# Side-chain chemistry at the surface of an OsmC family protein

A surface that mixes oily and charged groups poses a chemical problem: covering the oily ones releases water favorably, while stripping water from charges costs energy. The site on this OsmC family protein was such a surface, with phenylalanines, leucines and methionines lying among several lysines and an arginine.

The target sequence: MDYQINASSISNQDAEIQIKESAIAFGTTSKTAETLPNPAELLLGSFSACMLKNVERFSALMKFTYTKATVEVNAVRLENPPRMDNIEYNLTIYSQDQKLNPALLRKNLEKFGTIYNTLKLSCSISGTINKRENV

The starting design, a 77-residue minibinder: NEIAEDMLEGAREEAEKLLAEAREDPGLIWDVIQEIYFFLELAKDQDNFTEEDKKEATKMVENTLAKVEELEAKANQ

Predicted starting complex, target first:
């Protein structure tokens, strides 16, 4: 499977990326720096989506149920060259199911996440996975 | 071992679901193949899988691939 997307921008205007039937707005001008995501934030969004999608996938493969999952992701900007590092995630899974094994889930998310493994080649990644029984 | 039994059953259920989707949309056959090989890689990595559990996972993948070949042949008619 190969990936392909197209994107464009117009001078002095913010932009969006059309992926399939979805549009992702992002900022290319200083005017919207506080309200639209920048490329680093889009990368962390992709990391977050990777984790959440794999929670859904492993819920089926590990036969656990859950009602909601949330993830908080932080990273730092380094210089020389400008780059990201020290990705830290906090994943919370809301579930009453005793079959949910957080340690096994963590291992599976960290081993089999495509975006996780891609970023791990250049970044340190650490985090926590917590189960909560109430929302 | 209960964890391995649950994961084998979960994988069996997912394979059946994916095959049903591919019957309705042959364009999904590639995705079915990718998912069953993903499960094989997952099973090889599980500490709670015995060698017999890994053999069962391999057999499940082989059975699913055989059904995919039937779908592929039918879609080309």
């Amino acid at each position: 499977m190969d990936y392909q997307i197209n994107a464009s921008s117009i001078s002095n205007q913010d932009a969006e990326i059309q992926i399939k039937e979805s549009a992702i707005a992002f900022g290319t001008t200083s005017k919207t720096a506080e309200t639209l995501p920048n490329p680093a934030e889009l990368l962390l969004g992709s990391f977050s989506a990777c984790m959440l999608k794999n929670v859904e996938r492993f819920s089926a493969l590990m036969k656990f149920t859950y009602t909601k999952a949330t993830v908080e992701v932080n990273a730092v900007r380094l210089e020389n060259p400008p780059r990201m590092d020290n990705i830290e995630y906090n994943l919370t899974i809301y579930s009453q199911d005793q079959k949910l094994n957080p340690a096994l889930l963590r291992k599976n998310l960290e081993k089999f996440g495509t975006i996780y493994n891609t970023l791990k080649l250049s970044c340190s990644i650490s985090g926590t996975i917590n189960k909560r029984e109430n929302v | 071992n209960e964890i391995a039994e649950d994961m084998l059953e979960g994988a069996r259920e997912e394979a059946e679901k994916l095959l049903a989707e591919a019957r309705e949309d042959p364009g999904l056959i590639w995705d079915v193949i990718q998912e069953i090989y993903f499960f094989l890689e997952l099973a090889k990595d599980q500490d709670n899988f015995t060698e017999e559990d890994k053999k069962e996972a391999t057999k499940m993948v082989e059975n699913t691939l055989a059904k995919v070949e039937e779908l592929e042949a039918k879609a080309n008619q």

All structures and binding effects described here were computed, and none was measured. Each step mutated the baseline, meaning the best design so far, and was compared with it.

## The two helices

Step 1 combined E41D and L42D in the binder's second helix. E41 had grazed target F112, and L42 had rested against target F58 and F112. The prediction flagged the pair as probably far looser than the baseline. The variant could not be placed reliably on the target. A charged aspartate facing two aromatic rings was a plausible cause, although the mutations were not separated.

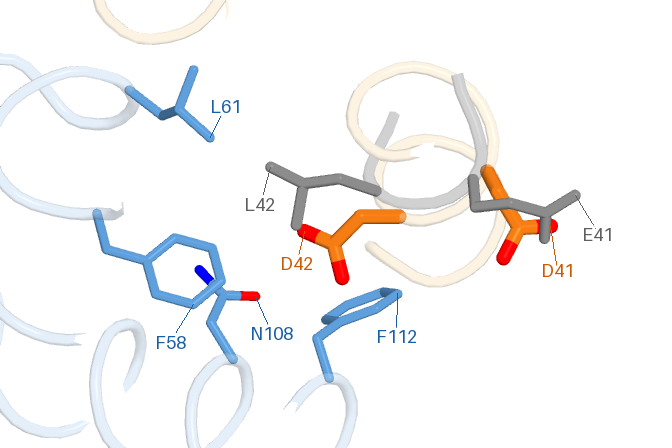
L42D and E41D, overlaid on the earlier pose near target F58, L61 and F112, with old side chains gray, new ones orange and target residues blue. These views use one predicted model apiece and draw its polar contacts as dashes; the text counts only contacts that most of the models share.

Step 2 made G10E and E13Q in the first helix. G10 had lain close to target A60, L61 and K63, and E13 had formed a salt bridge with that lysine. When binding was examined, the computed result was a large loss. No trustworthy bound arrangement emerged. Glutamate may have needed room that was unavailable, and glutamine could not have kept the salt bridge.

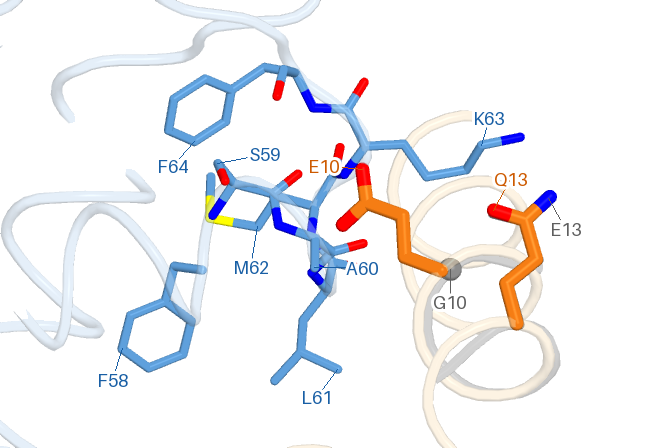
G10E and E13Q, overlaid on the earlier pose beside target A60, L61 and K63.

Step 3 paired I33K with L42V. I33 had made no lasting contact, whereas L42 had leaned on target F58 and F112. What the pair produced was much tighter predicted binding, and it became the baseline. V42 kept both aromatic partners, and K33 brushed target M1. Binder W30 gained contact with target Y3, while binder D31 and E35 gained salt bridges to target K20 and K53, respectively. Some contacts with target L61 and K107 disappeared. Such scattered changes suggested that the binder had settled differently.

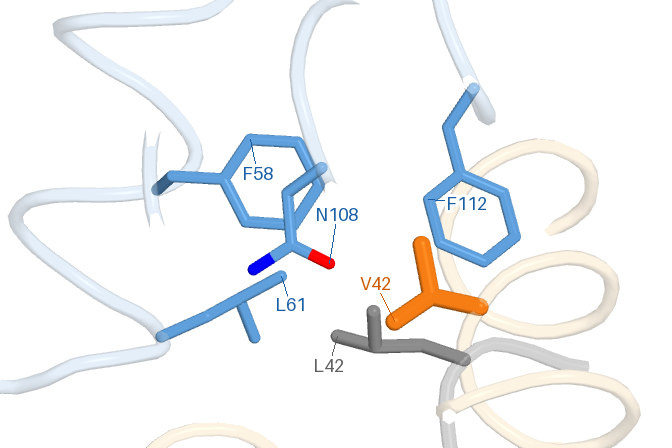
L42V among target F58, L61, N108 and F112.

## The edges of the interface

Step 4 introduced D6N and E13L, at residues that had formed salt bridges with target K99 and K63, respectively. Under these mutations, modelled affinity went down. N6 lay against target K63, and L13 found no steady partner. Removing two acids that faced lysines probably explained the loss, in unknown shares.

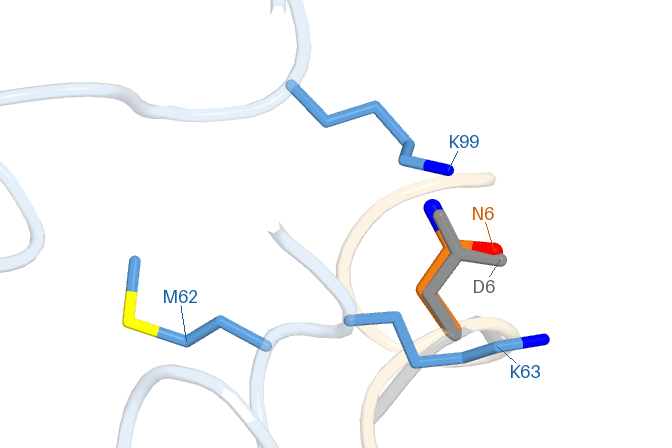
D6N near target M62, K63 and K99.

Step 5 tried D6Q with N48L in the binder's loop. D6 had paired with target K99, and N48 had just reached target L104. The computed verdict was that the change was inconsequential, and the baseline stayed. Q6 made only glancing contacts, L48 settled against target L104, and binder V42 reached target L61. Either the salt bridge mattered little or the added packing offset its loss.

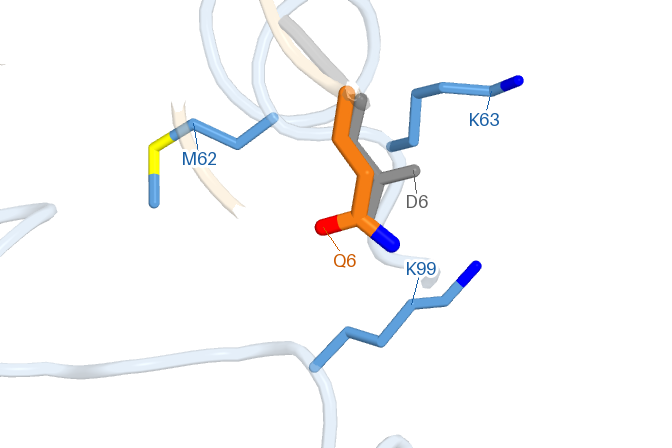
D6Q beside target M62, K63 and K99.

Step 6, Y37F, removed the hydroxyl from a ring that had rested on target M1. It was flagged as probably indistinguishable from the baseline in predicted binding, and was not kept. F37 had no persistent contact, which implied that this particular touch on the methionine contributed little.

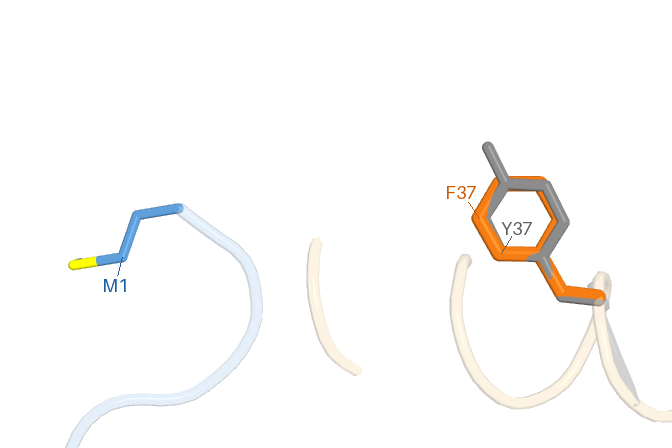
Y37F with target M1.

Step 7 made E35Y and E41Y. E35 had bridged target K53 and R57, while E41 had only skimmed target F112. Examination of modelled binding showed a large loss relative to the baseline. There was no dependable pose to interpret. Losing an acid between two positive groups was a reasonable suspect, but either bulky ring might also have interfered.

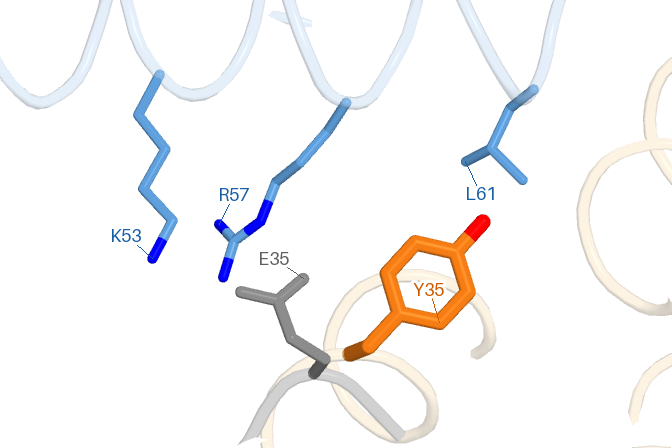
E35Y, overlaid on the earlier pose near target K53, R57 and L61.

Step 8 combined A11M and N48E, where the old side chains had made faint contact with target L61 and L104, respectively. The pair produced tighter predicted binding and was carried forward. M11 fitted against target L61, and E48 lay along target L104 while forming a salt bridge with target K107. Binder F38 lost contact with target N54. Both longer side chains seemed to reach suitable partners, so neither could take sole credit.

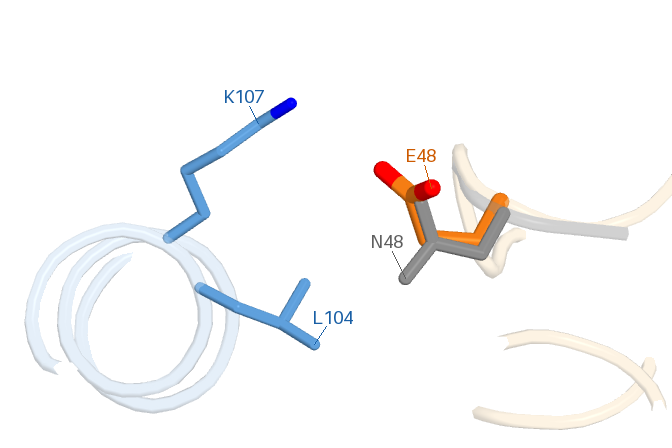
N48E beside target L104 and K107.

## The hydrophobic center

Step 9, M11V, shortened the side chain that had been lying on target L61. Predicted affinity held steady, and methionine stayed in the baseline. V11 scarcely reached the leucine, so close packing there appeared dispensable.

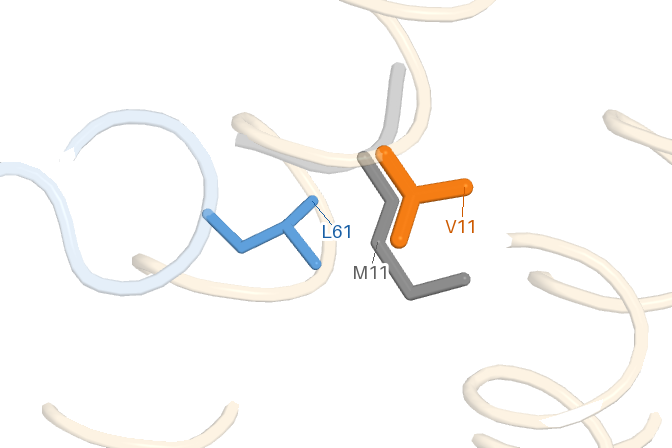
M11V opposite target L61.

Step 10 made F38Q and V42F. Both old residues had contacted target F58 and F112, and F38 had also lain along target R57. The computed verdict was detrimental. Q38 kept only the arginine, whereas F42 touched target F58, L61 and F112. Binder M7 and F39 gained contacts with target L104 and R57, respectively. A ring at position 42 apparently could not substitute for one at 38, or was itself too large.

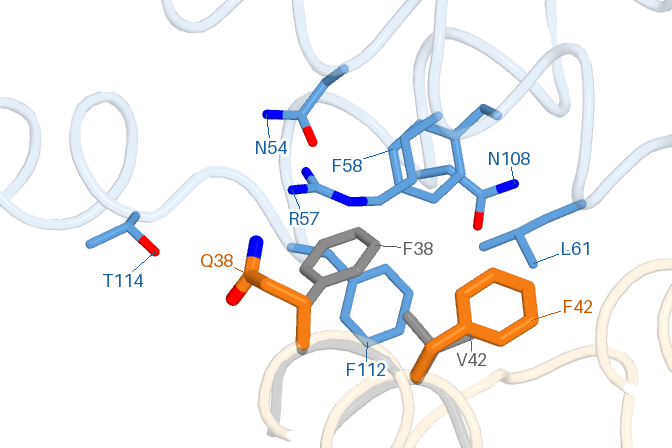
F38Q and V42F among target R57, F58, L61 and F112.

Step 11, G10Y, replaced the glycine that had sat lightly against target A60, L61 and K63. The prediction flagged it as probably looser than the baseline. Y10 pressed on target A60 and L61, and other packing appeared elsewhere, but the salt bridges from binder E13 to target K63 and from binder E35 to target K53 vanished. The ring probably shifted the binder, buying new contacts at the expense of existing ones.

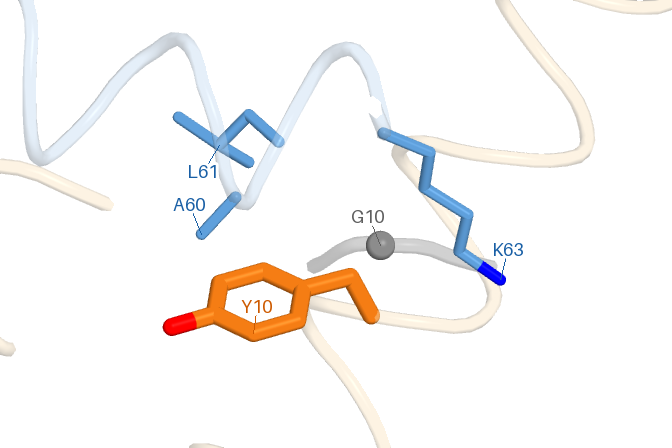
G10Y beside target A60, L61 and K63.

Step 12, V42L, restored the starting leucine where valine had met target F58 and F112. The result for computed binding was a loss relative to the baseline. L42 touched the same rings, yet binder E35 lost its salt bridge to target K53. This single mutation isolated a preference for valine and suggested that it had supplied at least part of the gain in step 3. The smaller residue may have let the helix sit better.

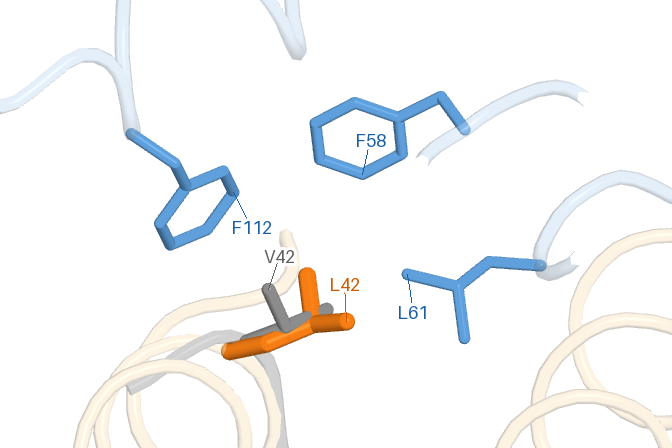
V42L against target F58, L61 and F112.

## The second helix, the loop and the rim

Step 13 paired F38D with Q46S. F38 had contacted target R57, F58 and F112, and Q46 had hydrogen-bonded to target N108. What these mutations produced was far weaker predicted binding. D38 formed a salt bridge with the arginine but left both rings, while S46 lost the hydrogen bond and merely grazed target F112. A new charge pair seemingly could not repay those losses.

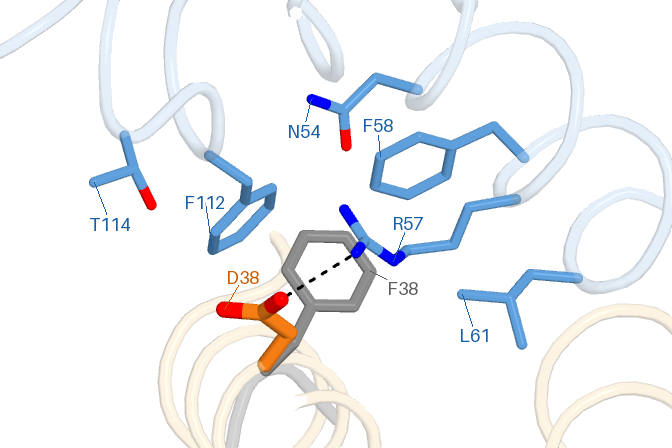
F38D among target R57, F58, L61 and F112.

Step 14 made W30F and Q46H. W30 had covered target M1 and Y3, and Q46 had bonded to target N108. Under this pair, modelled affinity fell sharply. F30 retained only the methionine, while H46 kept the hydrogen bond and added contact with target F112. Binder M7 and E48 also lost their packing on target M62 and L104, respectively. The smaller ring's failure to reach the tyrosine was one likely cause, though histidine could have disturbed the loop.

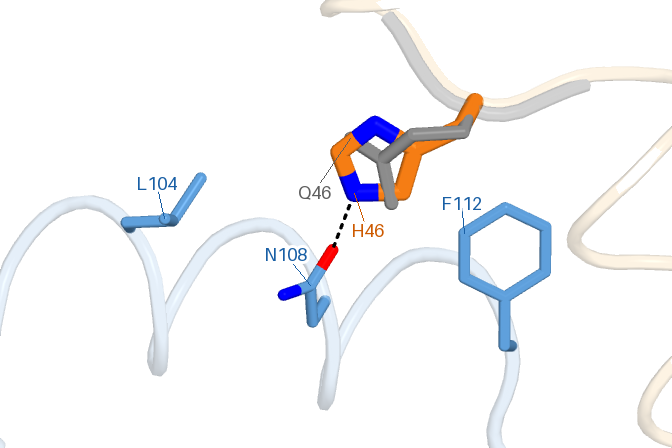
Q46H near target L104, N108 and F112.

Step 15 introduced E35K and D47G. E35 had paired with target K53 and R57, and D47 with target K111. The predicted verdict was strongly detrimental. K35 had no stable partner, and G47 hardly touched the lysine. Binder W30 also parted from target Y3, and binder D31 from target K20. Repulsion at position 35 and a lost charge in the loop could both have contributed.

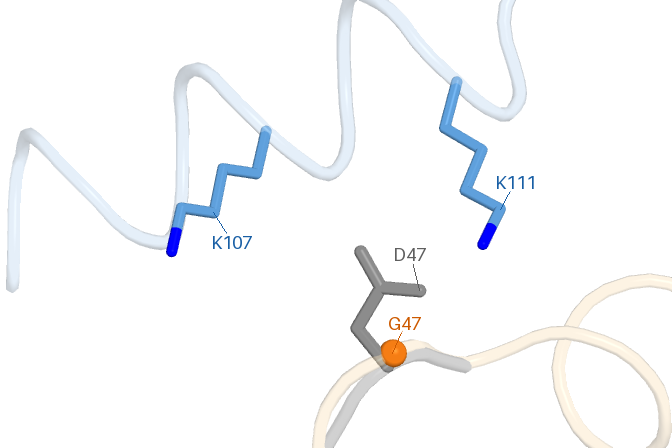
D47G near target K107 and K111.

Step 16 combined F39I and E48K. F39 had rested on target L61, and E48 had engaged target L104 and K107. The variant was flagged as probably no different in predicted binding, leaving the baseline in place. Both new residues kept their leucine contacts, but the salt bridge at position 48 was gone, as was that between binder D6 and target K99. Lysine's carbon chain may have preserved what mattered most at 48.

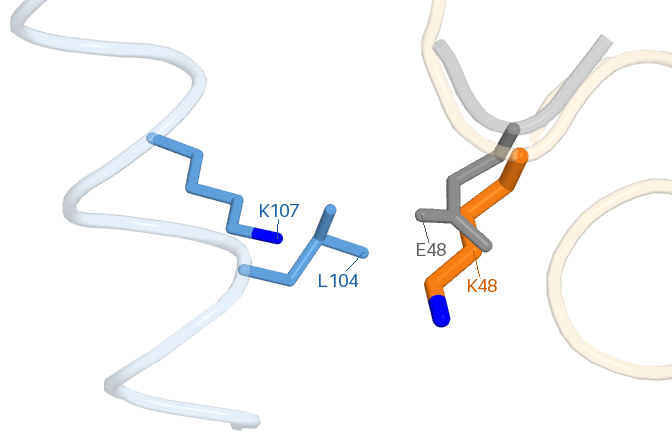
E48K beside target L104 and K107.

Step 17, Q34E, changed an amide that had lightly touched target M1 and Y3 into an acid. Binding was examined, and the computed result was a gain, making this the baseline. E34 nestled against both residues and hydrogen-bonded to the tyrosine. Binder K33 closed onto target M1, although binder F38 lost contact with target F112. A carboxylate accepts hydrogen bonds more strongly than an amide, which plausibly helped, as might its charge near a positive surface.

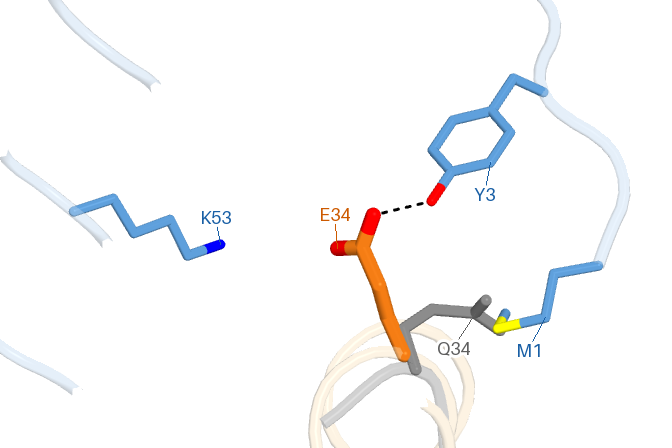
Q34E with target M1, Y3 and K53.

Step 18, Q46E, made the same chemical change at the residue hydrogen-bonded to target N108. It produced essentially unaltered predicted binding and was not retained. E46 kept the bond, and binder W30 gained one to the backbone of target D2, but binder E48 lost its salt bridge to target K107. Another acid perhaps added little to an already acidic loop.

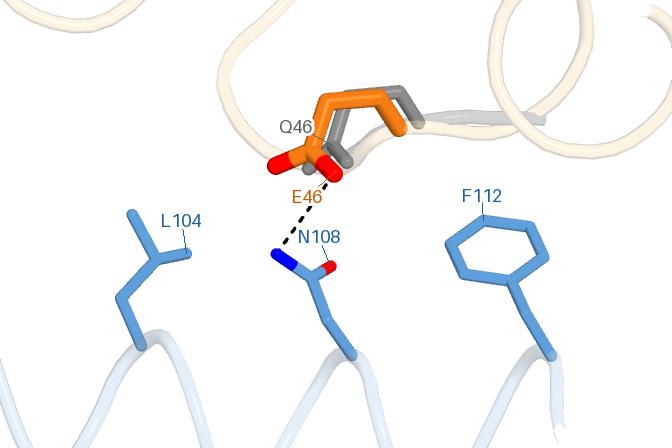
Q46E near target L104, N108 and F112.

Step 19, E9A, trimmed a side chain that had only brushed target K63. Expected affinity held steady, and the baseline was unchanged. A9 brushed the same lysine, suggesting that this acid had been contributing little.

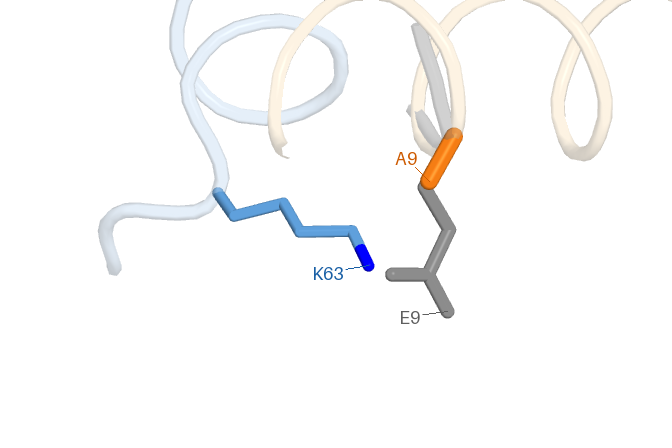
E9A near target K63.

## What the target wanted from a binder

The best design overall came from step 17 and carried A11M, I33K, Q34E, L42V and N48E. Its interface was modelled with confidence, and its predicted binding was far better than that of the start.

Its sequence: NEIAEDMLEGMREEAEKLLAEAREDPGLIWDVKEEIYFFLEVAKDQDEFTEEDKKEATKMVENTLAKVEELEAKANQ

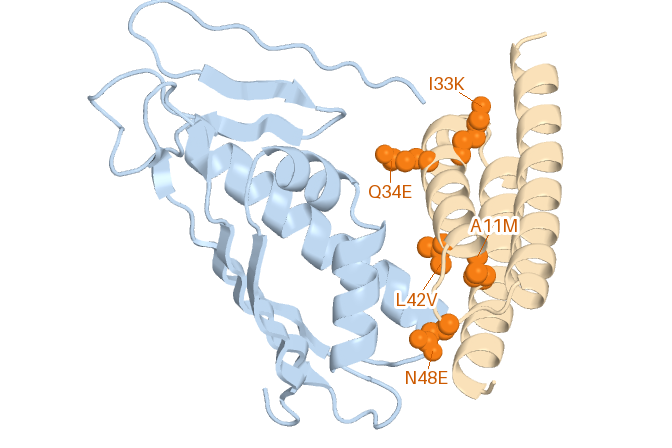
The whole final complex, with the target pale blue, the binder pale orange and side chains that differ from the start as orange spheres.

The predictions favored a second helix with carefully sized hydrophobic groups. Valine was preferred to leucine at binder position 42, facing target F58 and F112. The best designs also kept phenylalanine at 38, against target R57 and F58, and tryptophan at 30, against target M1 and Y3, though the evidence for those rings came from paired mutations.

Around that core, the predictions favored acids with definite partners. The cleanest case was binder E34, bonded to target Y3. Paired mutations also supported keeping binder E35 by target K53 and R57, binder E13 by target K63, and binder D47 by target K107 and K111. Either glutamine or glutamate served at 46, opposite target N108. Binder positions 9, 11, 37, 39 and 48 tolerated some variation.

The changes to avoid, on these predictions, were bulk in place of binder G10, a larger or charged residue at 42, polar replacements for binder F38, and removal of the acids at 13 and 35. Added contacts alone did not ensure a gain, because a side chain could find a new partner while the rest of the binder lost its fit.